The target is a ferrous iron transporter FeoA-like domain-containing protein from Bacillota: MNQHPIPLNQLPIGQKANITTISSDGRIKRRMHDLGLIDGTEIKPLYKSPAGNPVAYLIRGAVIALRSDISENIIVSLS

The starting binder is a nanobody: EVQLLESGGGEVQPGGSLRLSCAASGFTFSSYIMSWYRQAPGKQREWVSTIISDGETYYAESVKGRFTISRDNAKNTLYLQMSSLRAEDTAVYYCARAEELGYEEIAPVDRVWGQGTLVTVKP

Backbone model:
Amino acid sequence: MNQHPIPLNQLPIGQKANITTISSDGRIKRRMHDLGLIDGTEIKPLYKSPAGNPVAYLIRGAVIALRSDISENIIVSLS
Amino acid sequence: EVQLLESGGGEVQPGGSLRLSCAASGFTFSSYIMSWYRQAPGKQREWVSTIISDGETYYAESVKGRFTISRDNAKNTLYLQMSSLRAEDTAVYYCARAEELGYEEIAPVDRVWGQGTLVTVKP
């Protein structure tokens, strides 16, 4: 069982993980919460945009694009 | 001006097949990432499948091996071939077009939607 936390932008395409910490502040953190990115939420990177950034993530049935400078501040634990 | 129009839904027995179509107009279809979603009664809309502009495809785990997404860029049409249908596949199916973020750091990917087509798999 691997519980080593990693930044979300290091999670390989197709691999599920759970959000443990969001270190973004203010406006960005509030926006994340509005879109369902909160502690304990399962998240899976689905595909990269054609340019490689942003990456599309599956979150509770919705697909949300996150740029790398956002996803680096979201810490996840592998399931 | 931008329109997505789904068709091909209907009633089917368990184990049956249906092919959904999404006719696209008002944009350069071949340049866009396209997706299917579905919404069962009383549930939130959920992602089903995506096809990238280069042709690469992605599927929700619940439909892998049973559903095939494809596109015909000459006809501006997105398809979902559904086989081995089950009662839990009953839902309204929506075609969606991905948008670019522009300057936004975080946003929903799919912002252009069709009206949906109903698929009913009899119990």

The site spans target strands carrying L46, Y47 and V63 to L66, helices carrying R31, M32, L35 and I70, and loops carrying P50 and R67. The binder's CDR3 pairs backbone to backbone with target V63, A65 and R67, while CDR1 and CDR2 gather around target Y47. Numbering is sequential along each chain, not by an antibody scheme.

All structures and binding effects here come from computation, not measurement. Each mutant is made from the best design so far, called the parent.

## Mutant 1: I52M and P108T

Would the I52M, P108T mutant be a stronger or a weaker candidate for binding? Far weaker, by prediction. In the parent, binder I52 rests on target Y47, and binder P108 on target L35 and I64. The mutant cannot be placed reliably on the target, and this pair alone does not show which change is responsible.

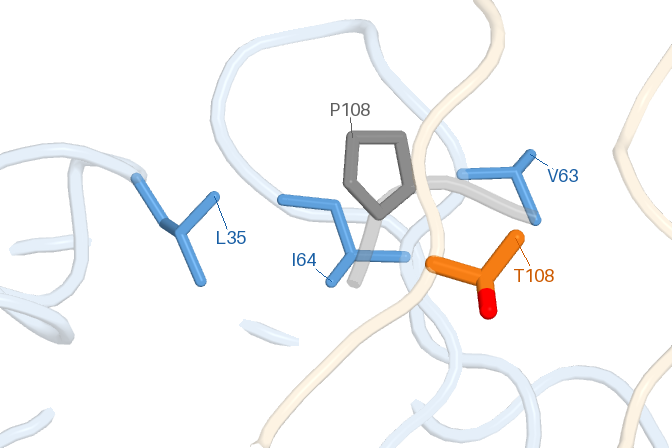
P108T beside target L35, V63 and I64, with the old side chain gray, the new one orange and target residues blue. Here and below, any dashes link polar atoms that lie close in one sampled model; the description keeps to bonds found in a majority of the models.

## Mutant 2: P108S

If the binder carried P108S, would binding get stronger? No, it is predicted to weaken sharply, with no dependable pose. Proline probably both stiffens CDR3 and covers the nonpolar target L35 and I64, and a flexible, polar serine suits neither job.

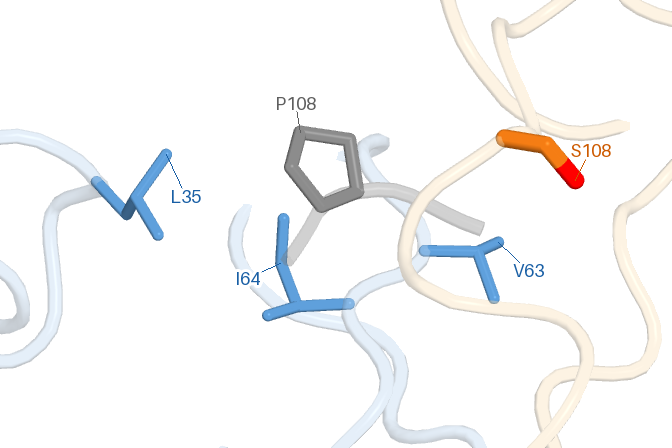
P108S overlaid on the parent's pose, near target L35, V63 and I64.

## Mutant 3: E105W and A107V

Does the E105W, A107V mutant retain less affinity than the parent? Yes, it is predicted to retain less. Both CDR3 positions keep their backbone hydrogen bonds. Tryptophan spreads over target I28, R31, R67 and I70 but forfeits glutamate's salt bridge to target R27, and binder P108 leaves target I64. The lost charge may matter, though valine could share the blame.

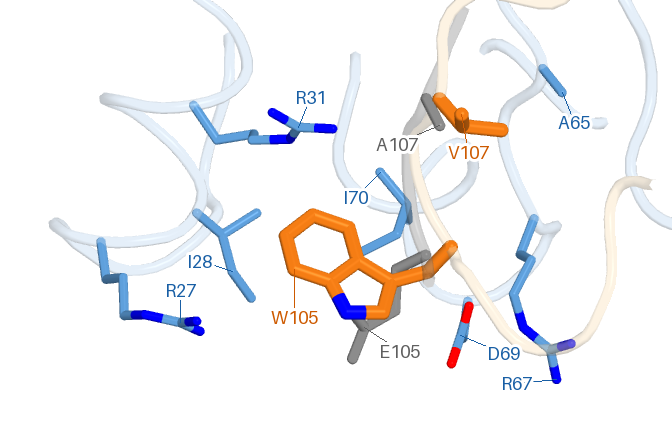
E105W and A107V among target R27, I28, R31, A65, R67 and I70.

## Mutant 4: I106D

Can the I106D mutant out-bind the parent? No, it is predicted to fall far short and finds no convincing pose. In CDR3, I106 nestles among target R31, M32, L35 and L66. Burying a charge in that largely greasy patch is probably costly, even with an arginine nearby.

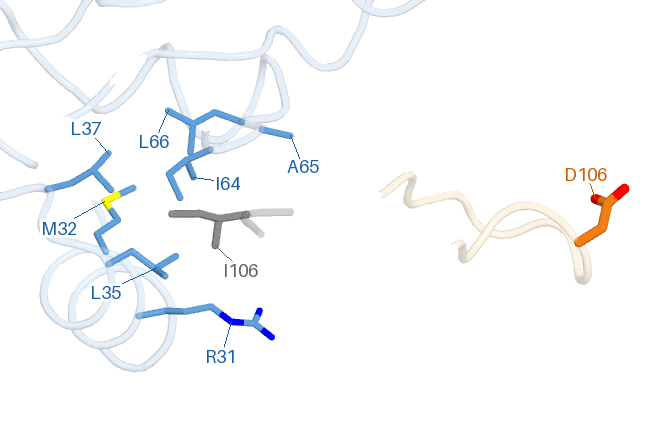
I106D overlaid on the parent's pose, among target R31, M32, L35 and L66.

## Mutant 5: E104D

Would E104D make a stronger or a weaker binder? Stronger, by prediction, and this mutant becomes the parent. Either acid at this CDR3 position only grazes target R67. Elsewhere, binder I52, Y58 and Y103 gain contact with target P50, I13 and R67 respectively, while binder L101 leaves target A65 and binder P108 leaves target I64. The shorter side chain may help indirectly, by letting the loop settle differently.

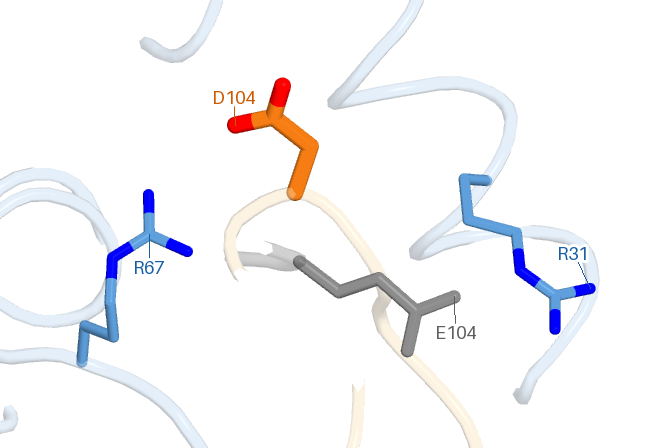
E104D near target R31 and R67.

## Mutant 6: Y103G

If the binder carried Y103G, would it bind more tightly? No, predicted binding weakens greatly, and the pose becomes uncertain. Glycine removes the ring that lies against target R67. It also frees the backbone, which may unsettle CDR3.

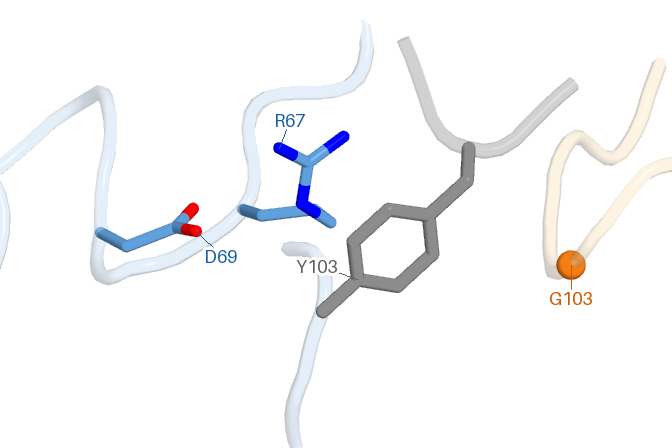
Y103G overlaid on the parent's pose, near target R67 and D69.

## Mutant 7: R111L

Does the R111L mutant retain less affinity than the parent? No, it is predicted to hold far more, and the change is kept. Arginine at this CDR3 position makes no lasting contact, whereas leucine brushes target V63. Binder L101 gains target V55, and binder I106 loses target L35. Binder E105 forms a salt bridge with target R27 but also nears the like-charged target D69. A nonpolar side chain plausibly suits target V63, though so light a touch hardly explains so large a gain.

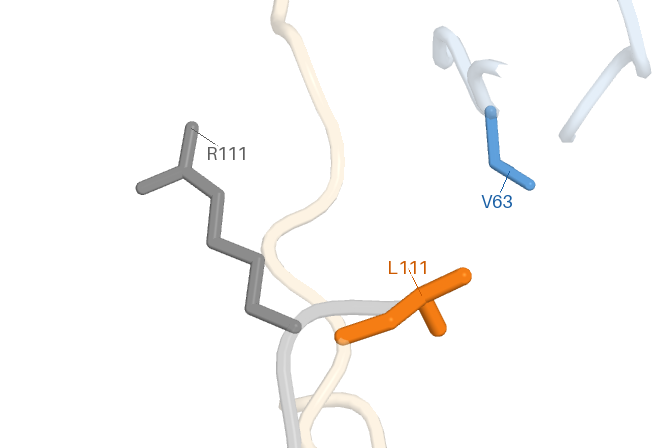
R111L beside target V63, with the old binder overlaid on the new pose.

## Mutant 8: I52Q

Can the I52Q mutant out-bind the parent? No, the prediction is roughly a tie, so isoleucine stays. In CDR2, glutamine gives up target Y47, keeps target P50 and hydrogen-bonds to the backbone of target K48. Binder E100 also reaches target P50, while binder P108 leaves target L35. The gains and losses appear to cancel.

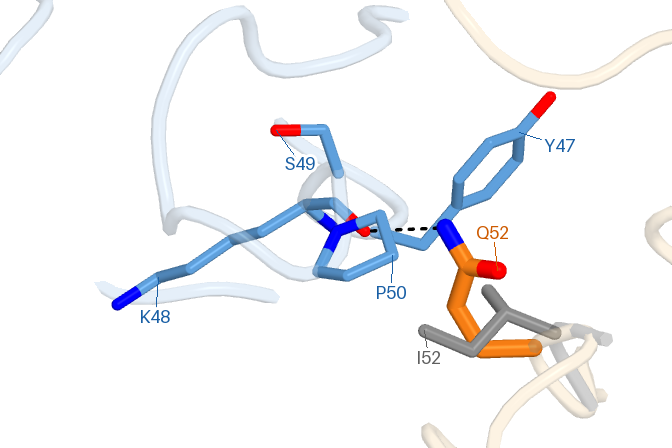
I52Q beside target Y47, K48, S49 and P50.

## Mutant 9: I106Y

Would the I106Y mutant be a stronger or a weaker candidate? Weaker, as modelled. Isoleucine now touches target R31, L66 and I70, whereas tyrosine meets target R31, M32 and L35. Binder E105 loses its salt bridge to target R27, and binder P108 loses target L35. The bulky ring seems to fit at its neighbours' expense.

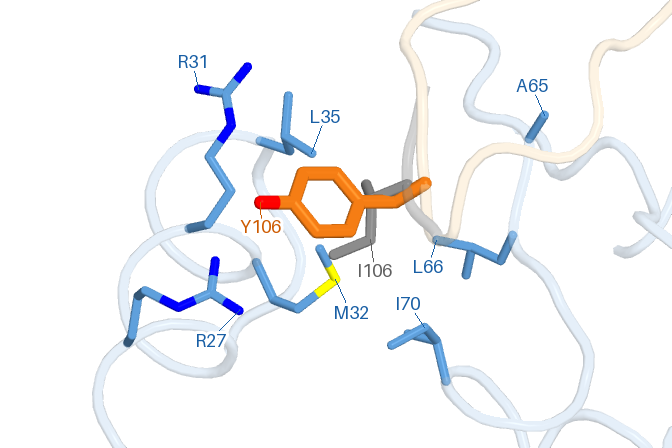
I106Y among target R31, M32, L35, L66 and I70.

## Mutant 10: D54E

With D54E, would binding get stronger? No, it is expected to stay about the same, and the parent stands. The longer CDR2 side chain rests on target P50, which aspartate only skims, but binder I52 loses that same proline. One contact apparently replaces another.

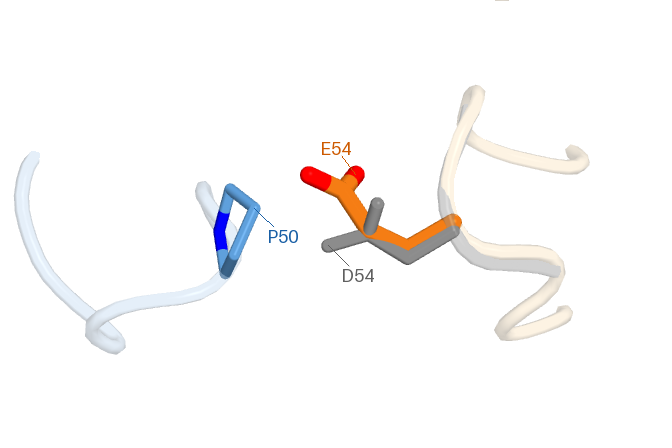
D54E beside target P50.

## Mutant 11: E105Y

Does the E105Y mutant retain less affinity than the parent? Yes, its computed affinity is lower. Tyrosine keeps the backbone bond to target R67 and lies against target R67 and I70. The repulsion from target D69 goes, but so do the salt bridge to target R27 and the contact of binder P108 with target L35. As tryptophan also hinted, an acid seems to suit this arginine-rich area better than a ring.

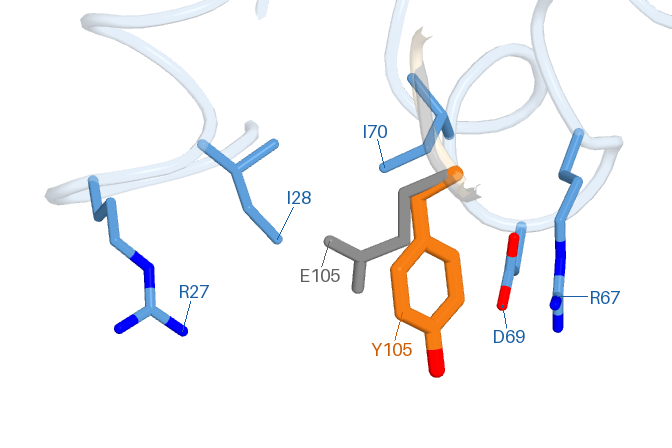
E105Y among target R27, R67, D69 and I70.

## Mutant 12: E56S and V109I

Can the E56S, V109I mutant out-bind the parent? Yes, it is predicted to, and both changes carry forward. Binder position 56, in CDR2, has no stable contact before or after. In CDR3, I109 keeps valine's backbone bond to target V63 and its packing on target V63, I64 and A65. Binder D54 gains target P50, and binder L101 loses target V55. Isoleucine may cover the strand more fully, but neither change is tested alone.

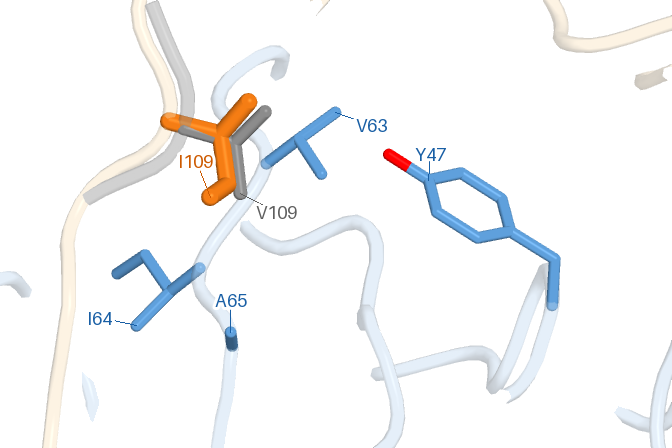
V109I beside target Y47, V63, I64 and A65.

## Mutant 13: Y58V

Would Y58V make a stronger or a weaker binder? Much weaker, the prediction says. This CDR2 tyrosine spans target I13 and Y47, while valine meets target L46 with the binder in a different pose. The long aromatic side chain probably helps set the binder's orientation.

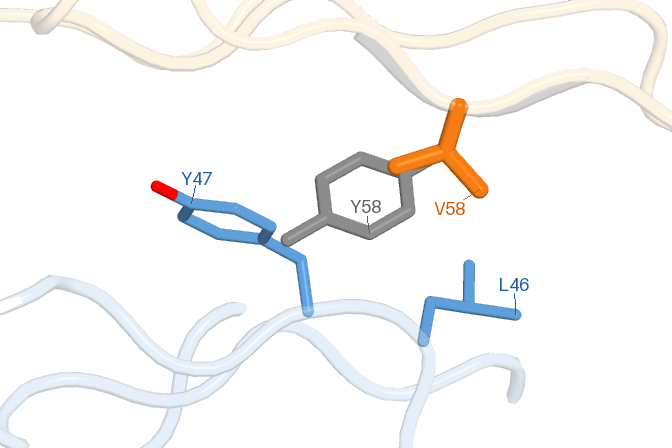
Y58V near target L46 and Y47, with the old binder overlaid on the new pose.

## Mutant 14: T50L

If the binder carried T50L, would binding strengthen? No, it is predicted to weaken greatly. Leucine, like threonine, touches target Y47, but its CDR2 neighbours lose contacts: binder I52 with target Y47, binder D54 with target P50, and binder Y58 with target I13. The extra bulk may wedge the loop away.

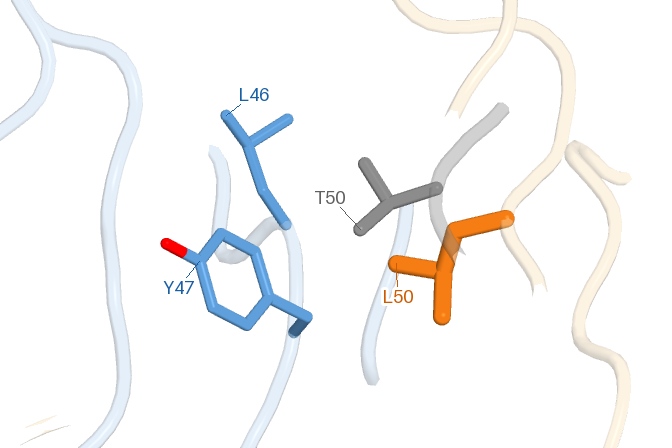
T50L beside target L46 and Y47.

## Mutant 15: I106V and P108M

Does the I106V, P108M mutant retain less affinity than the parent? Yes, far less is predicted, and no trustworthy pose emerges. Valine shortens the side chain that meets target R31, L66 and I70, and methionine replaces the rigid ring on target L35. The result matches the earlier losses of this proline, although valine may contribute.

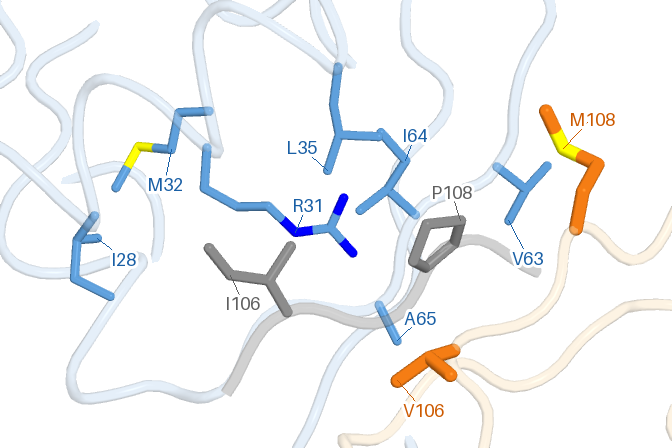
I106V and P108M overlaid on the parent's pose, near target R31, M32, L35 and I64.

## Mutant 16: Y103D

Can the Y103D mutant out-bind the parent? No, they are about level in predicted binding, and tyrosine stays. Binder Y103 now leans on target P54 and makes a backbone hydrogen bond to target R67. Aspartate scarcely reaches that arginine, and binder E105 loses the salt bridge it now has with it. These losses leave the tie unexplained, but it suggests that glycine's earlier cost came from more than the missing ring.

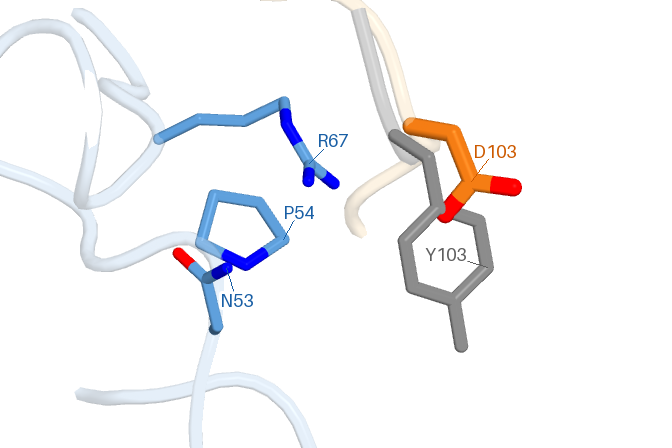
Y103D near target N53, P54 and R67.

## Mutant 17: D54N

Would the D54N mutant be a stronger or a weaker candidate? Neither; it is predicted to be about equivalent and is not kept. Both similarly shaped side chains rest on target P50, so the charge seems unimportant here.

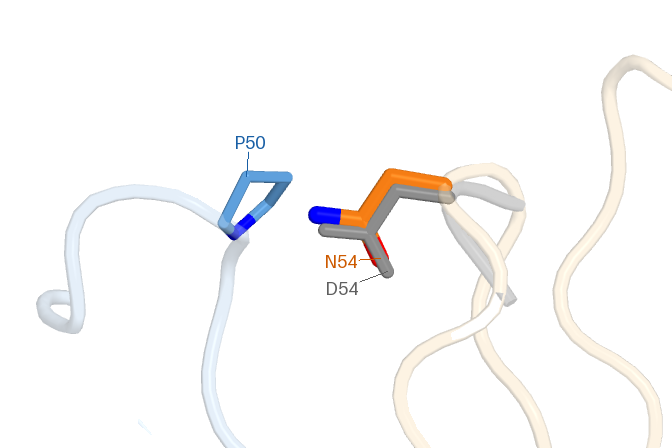
D54N beside target P50.

## What the target favors

The best design carries E56S, E104D, V109I and R111L, and is predicted to bind far better than the start: EVQLLESGGGEVQPGGSLRLSCAASGFTFSSYIMSWYRQAPGKQREWVSTIISDGSTYYAESVKGRFTISRDNAKNTLYLQMSSLRAEDTAVYYCARAEELGYDEIAPIDLVWGQGTLVTVKP

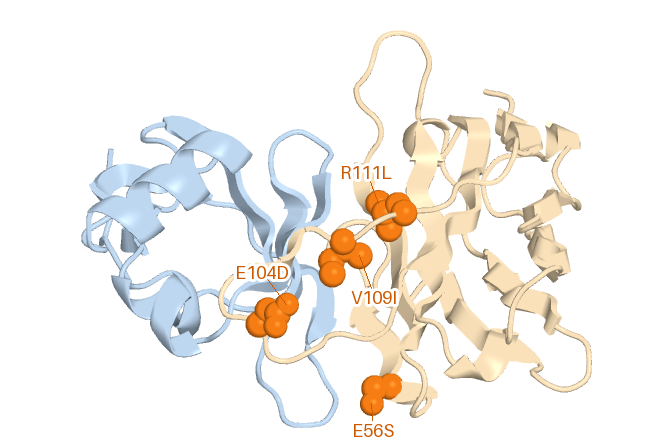
The final complex, with the target pale blue, the binder pale orange and side chains that differ from the start as orange spheres.

The predictions favor a CDR3 whose positions 105, 107 and 109 pair with the backbone of target R67, A65 and V63. Along it they prefer glutamate at 105 near the target's arginines, isoleucine at 106 against target R31, L66 and I70, and proline at 108 on target L35. They also favor aspartate at 104, leucine at 111 beside target V63 and, as a pair, binder S56 and I109.

Around target Y47, where binder I33 and L101 also pack, they favor a compact threonine at binder position 50 and tyrosine at 58. Binder positions 52, 54 and 103 tolerate the polar replacements tried. For predicted binding, the changes to avoid are replacing binder P108, an acid or a large ring at 106, an aromatic at 105, glycine at 103, more bulk at 50 and a small side chain at 58.